# Variants of a minibinder against a DUF1569 domain-containing protein

The target was a DUF1569 domain-containing protein from the Bacteroidota/Chlorobiota group.

Target sequence: MKNLLDPDVQEEIETRLAALSAVTPAKWGRMSVAQMLAHCAEVQDVANGKDLSHTPFVIRLFASFIKRAVTSMKPYPTGVRTHPQYVVDQDVDFDDARARLLSAIRAMTGKLDKTTEIHHPLFGRMTREEAGWAMYKHLDHHLRQFGV

Starting binder sequence: SMTEEEEMKEKKRLIKEIEKLVKEALKLIKERYDEASAAEDGDEEKKDMLRDKAGQMMGLKKLVKKIKKSPSPNGLDDLRNTVSLLSFFKYQLN

A model of the two together, with the target as the first chain:
Amino acid sequence: MKNLLDPDVQEEIETRLAALSAVTPAKWGRMSVAQMLAHCAEVQDVANGKDLSHTPFVIRLFASFIKRAVTSMKPYPTGVRTHPQYVVDQDVDFDDARARLLSAIRAMTGKLDKTTEIHHPLFGRMTREEAGWAMYKHLDHHLRQFGV
Amino acid sequence: SMTEEEEMKEKKRLIKEIEKLVKEALKLIKERYDEASAAEDGDEEKKDMLRDKAGQMMGLKKLVKKIKKSPSPNGLDDLRNTVSLLSFFKYQLN
């Protein structure tokens, strides 16, 4: 399992992000590349301590399953709906979204270097290894969505 | 935006799809459970996990009944989220 906290894994992600442009097409789904970057940044911000509000009761009921799924070795399928707070359907500036995502990744690294775990608002306690893998897996999925 | 008639038609479609997905998930759970039981080492940890997943499916059946009887302001989105979560759940069982 790759861990987003490892310097070589962060270098991989930064290289892949640098290969994107404002017009890079998605291989599947309806998001623009800028919307995907903003989506990923919101997911990272919540892991970094941003509030997660208005959770639908069905998502809350399934929280333990979702945690096991996002921390498992099995890849994401295409087209899975996300928490409403992570939905991005507005126009987004590409450079701002990429900078926001890079900042969020670096903030997560600083947080997890100083602790053995995080407290996720939906998933509760996550170990350093669980969070590092889950965040890499989510990023890898969306980077593949855009062919990088 | 959708009319009331269009929304009700879509809710009925999603409820039917959820019921189908729950039946398929329970069938898949039983198949994986039977495989684990037939295995030479009788993987008890996997069987316990599958019992837990079956319990989650029964909880979802109760949730769907509540949505059918008393649609919330977010009833349509709740049904769409449920379809997506069930599809993801079945994917994870394979």

All structures and binding outcomes described here came from computation rather than measurement.

## 1. R80W/S84Q

Edited by R80W/S84Q, the binder was predicted to bind far less strongly than the starting design, which remained the reference (the best design so far). Both original residues, in helix 3, lay against target Arg81, and binder Ser84 hydrogen-bonded to its backbone. The variant could not be placed reliably. Larger side chains may have disrupted this close fit, but neither edit was tested alone.

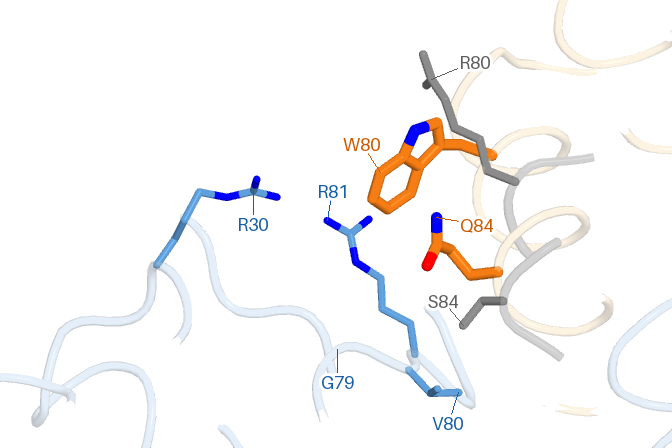
R80W/S84Q, with old side chains in gray, new ones in orange, and target Arg30, Gly79, Val80 and Arg81 in blue. In every panel, a dashed line is a polar contact in that particular model; a bond that most other predictions lack is treated as absent in the text.

## 2. Q92K

The prediction for Q92K placed it far below the reference. Binder Gln92, late in helix 3, touched target Phe65 and Ala69 and hydrogen-bonded to Ser72. No dependable model emerged for lysine, whose charge may have been poorly tolerated in a partly nonpolar site near target Lys74.

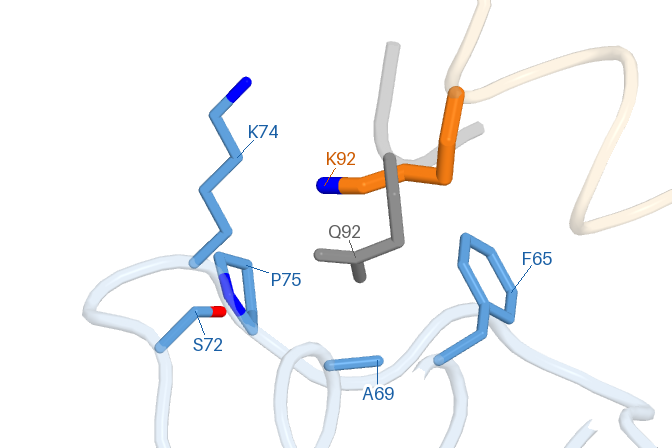
Q92K beside target Phe65, Ala69, Ser72 and Lys74.

## 3. Y91F

The sequence containing Y91F was predicted to bind more loosely than the reference. Binder Tyr91, in helix 3, lay along the target loop from Lys74 to Pro77, its side chain hydrogen-bonding to the Pro75 backbone. Phenylalanine lacks the hydroxyl for that bond, a plausible cause, although the variant's placement was uncertain.

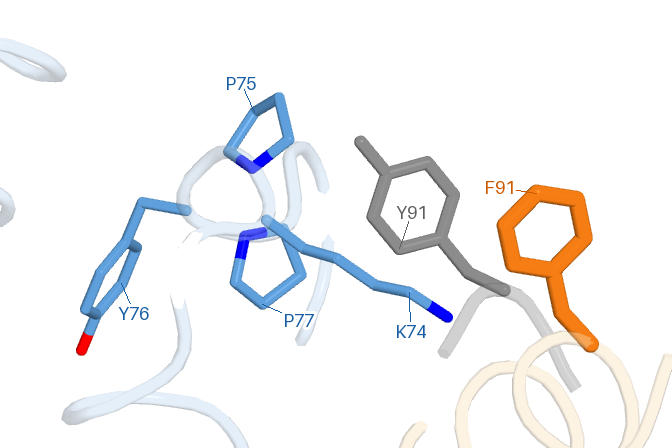
Y91F with target Lys74, Pro75, Tyr76 and Pro77.

## 4. Y91H

Judged against the reference, the Y91H variant's computed hold was looser, again without a reliable structure. Histidine can form hydrogen bonds but is shorter than tyrosine. Together, the two substitutions suggested that the target loop favored both tyrosine's ring and the reach of its hydroxyl.

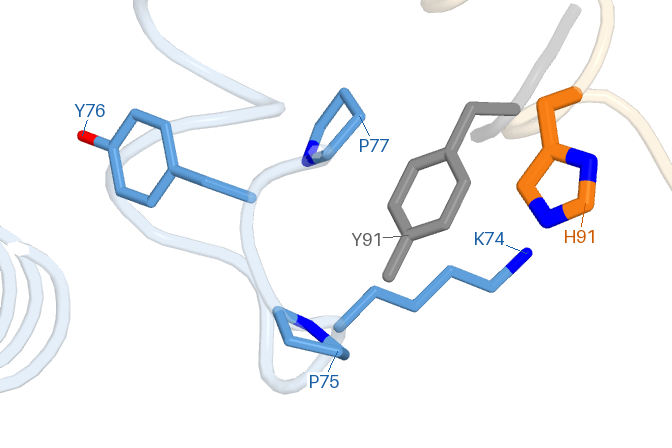
Y91H with target residues Lys74 to Pro77.

## 5. K53Y

With K53Y, the binder was expected to bind far more strongly than the reference. Binder Lys53, in helix 2, had no consistent partner, whereas tyrosine rested against target Phe65 and Arg68. Neighboring binder Asp52 also gained a hydrogen bond to target Ser64. The ring probably supplied a broad packing surface while removing a positive charge near the arginine. This variant became the reference.

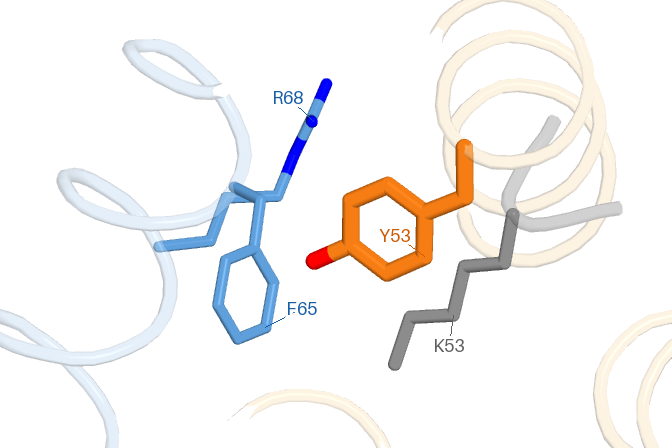
K53Y beside target Phe65 and Arg68.

## 6. Q92T

Modelling placed Q92T below the new reference. Threonine kept the contact with target Phe65 but lost glutamine's packing against Ala69 and its hydrogen bond to Ser72. The short, branched side chain apparently could not span the site.

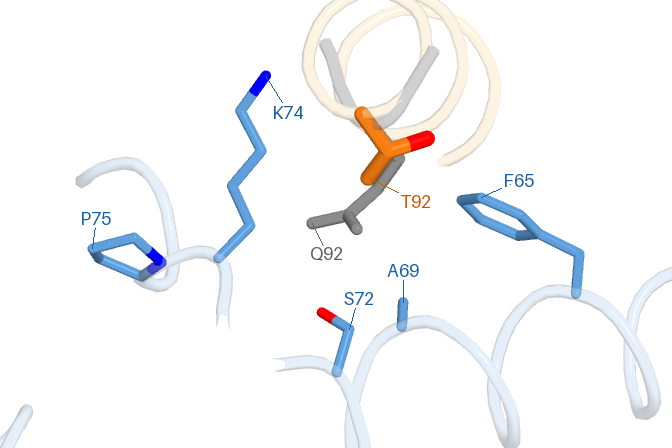
Q92T with target Phe65, Ala69 and Ser72.

## 7. M49L/G59S

The sequence containing M49L/G59S, both in helix 2, bound more loosely than the reference in the prediction. Leucine preserved methionine's contact with target Arg68, and serine pressed against target Leu61, which glycine had only grazed. Binder Arg80 also gained contact with target Arg81. However, binder Asp52 lost its hydrogen bond to target Ser64 and its salt bridge to Arg68, and binder Tyr53 lost contact with that arginine. These losses may explain the decline, which could not be assigned to either edit.

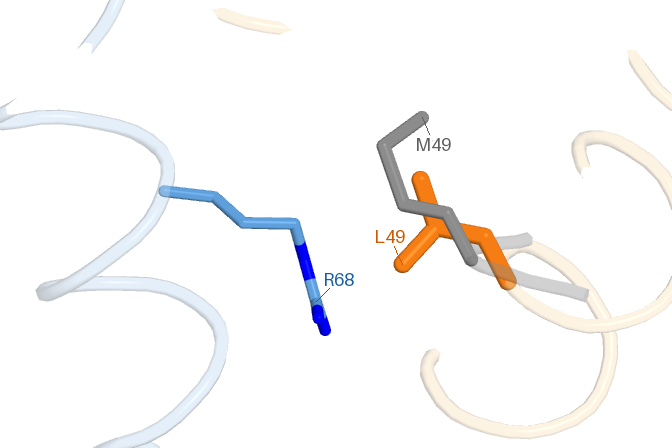
M49L beside target Arg68.

## 8. N94D

The N94D variant's predicted hold was about as firm as the reference's. The binder's terminal Asn94 had hydrogen-bonded through its backbone to target Lys74, which aspartate merely brushed. Opposite charges yielded no salt bridge, perhaps because the chain end was mobile. The edit was not kept.

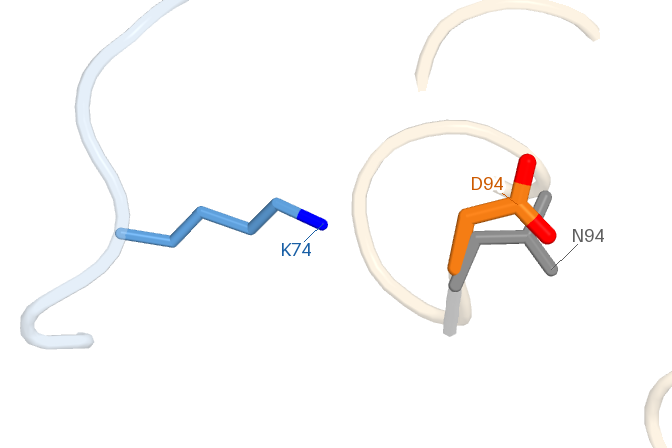
N94D beside target Lys74.

## 9. F89Y

Edited by F89Y, the binder was predicted to bind less strongly than the reference. At this helix 3 position, either ring met target Phe62 and Phe65, but the edit cost binder Phe88 its contact with target Tyr76. A hydroxyl may have fitted poorly among these nonpolar groups and shifted the neighboring packing.

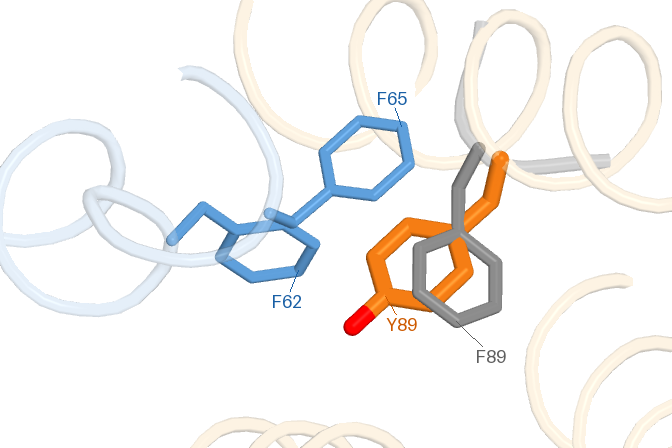
F89Y with target Phe62 and Phe65.

## 10. N81Y

The calculation put N81Y roughly level with the reference, and it was not retained. Binder Asn81, in helix 3, hydrogen-bonded to target Arg81. Tyrosine instead touched target Pro56, Ile59, Arg81 and Pro84 and bonded to the Thr82 backbone. Binder Arg80 also came against target Arg81, so charge repulsion may have offset the added packing.

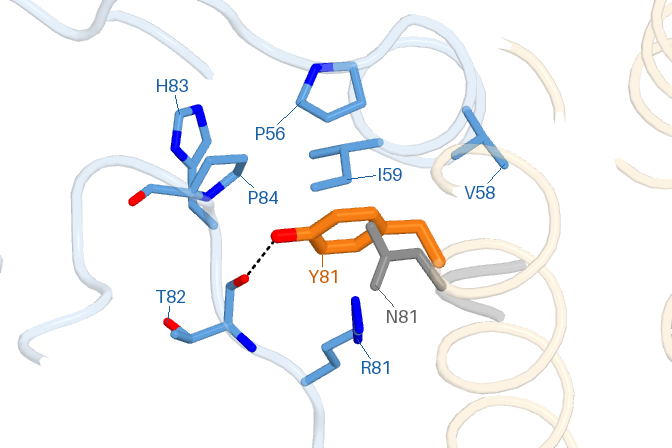
N81Y with target Pro56, Ile59, Arg81, Thr82 and Pro84.

## 11. Q56T/F89M

The sequence containing Q56T/F89M was computed to bind more tightly than the reference. In helix 2, binder Thr56 gave up glutamine's hydrogen bond to target Ser64, kept contact with Phe62 and added Leu61. Binder Met89 retained phenylalanine's partners, target Phe62 and Phe65. Binder Leu60, Arg80 and Leu86 gained contacts with target Leu61, Arg81 and Phe62, respectively.

A smaller side chain and a more flexible one may have let both helices settle against the hydrophobic surface, although their contributions were not separated. Both edits joined K53Y in the new reference.

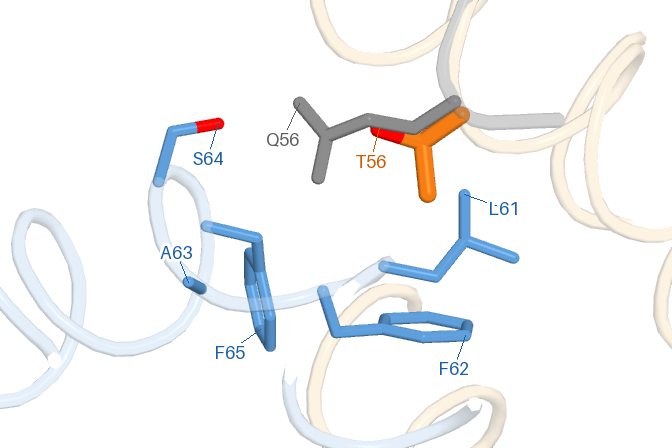
Q56T with target Leu61, Phe62, Ser64 and Phe65.

## 12. F88W

Against this reference, the F88W variant's modelled hold was essentially unchanged. Binder Phe88, in helix 3, sat among target Phe65, Ala69, Tyr76, Pro77 and Val80. Tryptophan also reached Ile66 and Val70, but binder Tyr91 lost its packing against target Pro75. Gains and losses may have cancelled, and phenylalanine stayed.

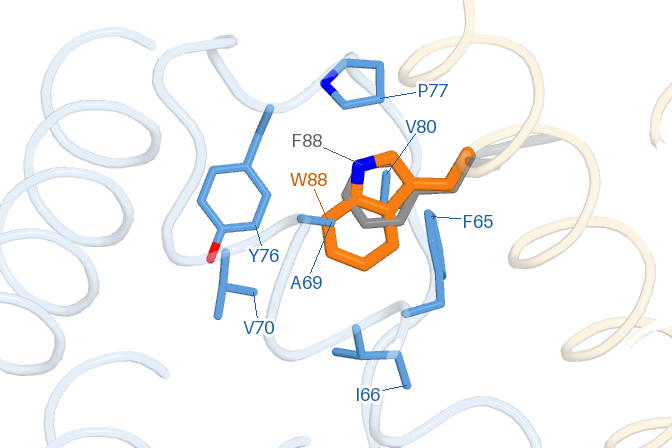
F88W with target Phe65, Ile66, Ala69, Val70, Tyr76, Pro77 and Val80.

## 13. N81D/F88M

With N81D/F88M, the binder was expected to bind about as strongly as the reference. Binder Asp81 replaced the hydrogen bond to target Arg81 with a salt bridge, while binder Met88 no longer reached target Ala69 or Tyr76. Binder Leu85 and Tyr91 lost packing against target Val58 and Pro75, respectively. The edits might have offset each other or each mattered little; neither was kept.

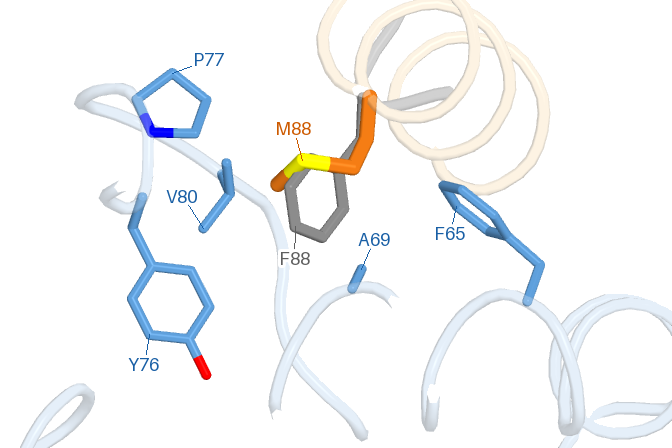
F88M with target Phe65, Ala69, Tyr76, Pro77 and Val80.

## 14. N81D/Q92H

Prediction placed N81D/Q92H about level with the reference, which stood. Binder Asp81 again formed a salt bridge with target Arg81. Binder His92 kept glutamine's packing against target Phe65, Ala69 and Lys74 but lost the Ser72 hydrogen bond. This pairing alone could not show whether the two changes compensated.

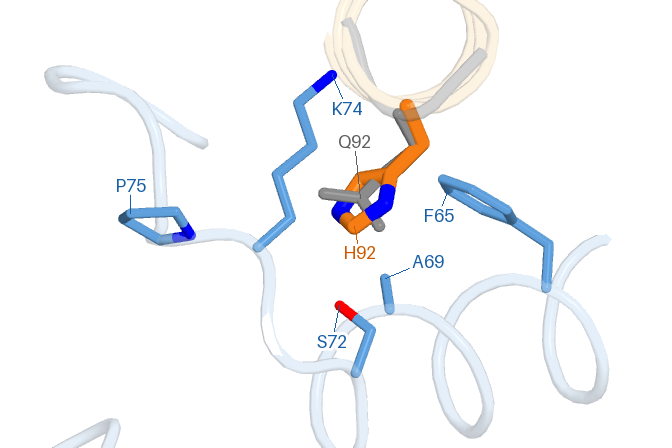
Q92H with target Phe65, Ala69, Ser72 and Lys74.

## 15. L63V

The sequence containing L63V bound with much the same predicted tightness as the reference and was not retained. Both side chains, in helix 2, touched target Phe57, although binder Gln92 lost contact with target Lys74. A smaller hydrophobic group seemed sufficient here.

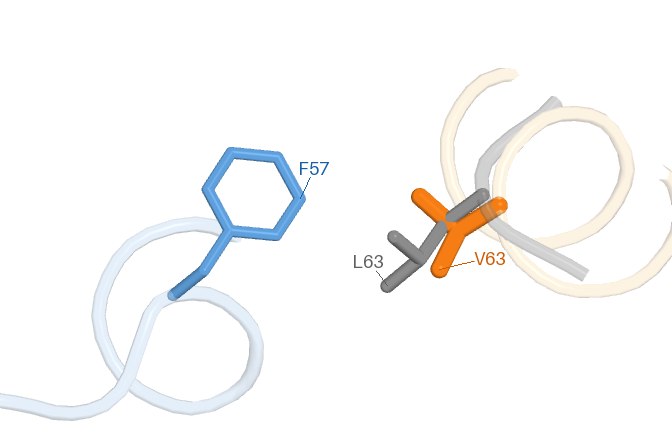
L63V beside target Phe57.

## 16. Q92H

The Q92H variant's computed hold was neither clearly firmer nor looser than the reference's, so glutamine stayed. Histidine again met target Phe65, Ala69 and Lys74 without bonding to Ser72, and binder Leu60 lost contact with target Leu61. The hydrogen bond thus appeared dispensable even without N81D, suggesting that threonine had suffered mainly from reduced packing.

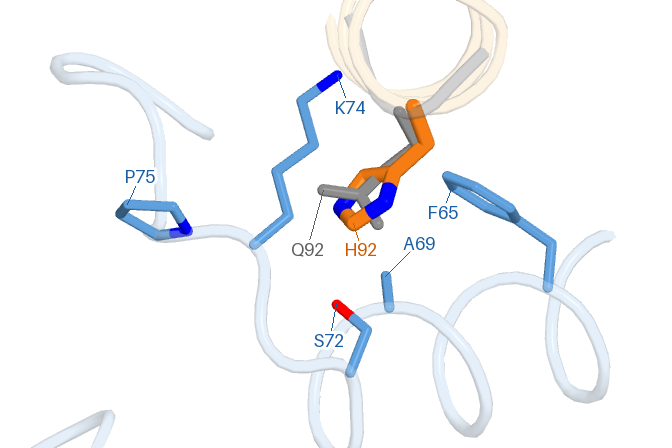
Q92H beside target Phe65, Ala69, Ser72, Lys74 and Pro75.

## 17. L63F

Edited by L63F, the binder was predicted to bind about as strongly as the reference, which was retained. Phenylalanine met target Phe57 as leucine and valine had, suggesting that neither size nor aromaticity mattered much at this contact.

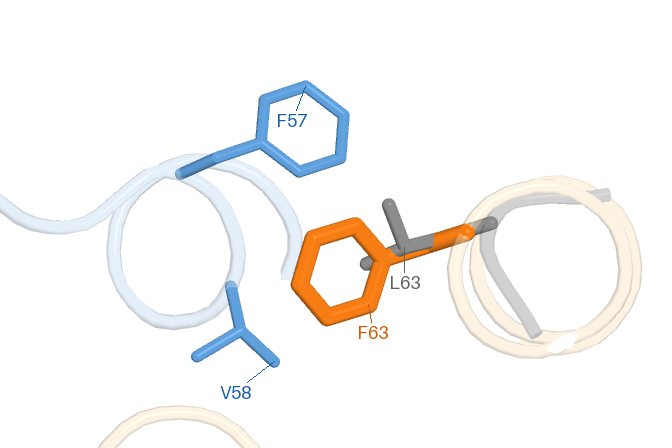
L63F with target Phe57 and Val58.

## The final design and what the target favored

The best design was K53Y/Q56T/F89M, which had a confidently modelled interface and was predicted to bind far more strongly than the start.

Final binder sequence: SMTEEEEMKEKKRLIKEIEKLVKEALKLIKERYDEASAAEDGDEEKKDMLRDYAGTMMGLKKLVKKIKKSPSPNGLDDLRNTVSLLSFMKYQLN

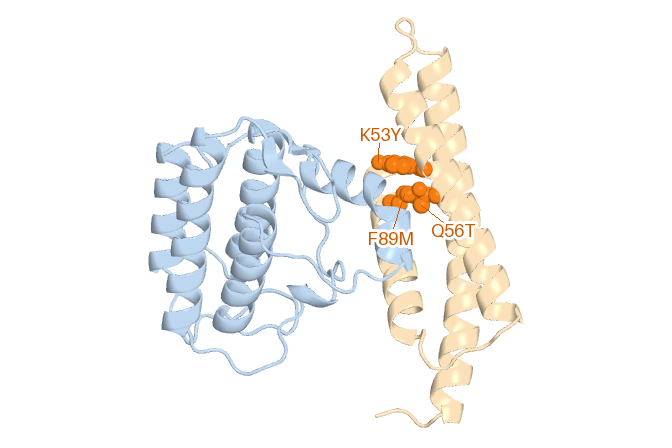
The final complex, with the target pale blue, the binder pale orange and the side chains changed by K53Y/Q56T/F89M as orange spheres.

The predictions favored nonpolar coverage of the target's helical surface around Phe62 and Phe65, supplied by binder Met57, Leu60, Leu85, Leu86 and Phe88, with Thr56 and Met89 preferred as a pair. The largest gain came from tyrosine at binder position 53, against target Phe65 and Arg68, beside the polar contacts of binder Asp52. Toward the target loop, they favored tyrosine at binder position 91, glutamine or histidine at 92, and retention of binder Arg80 and Ser84 against target Arg81.

Binder positions 63, 81, 88 and 94 tolerated the substitutions tried, but extra contacts there brought no clear predicted benefit. The changes to avoid were lysine or threonine at 92, phenylalanine or histidine at 91, tyrosine at 89, the bulky R80W/S84Q pair, and M49L/G59S, which disturbed the modelled network around target Arg68.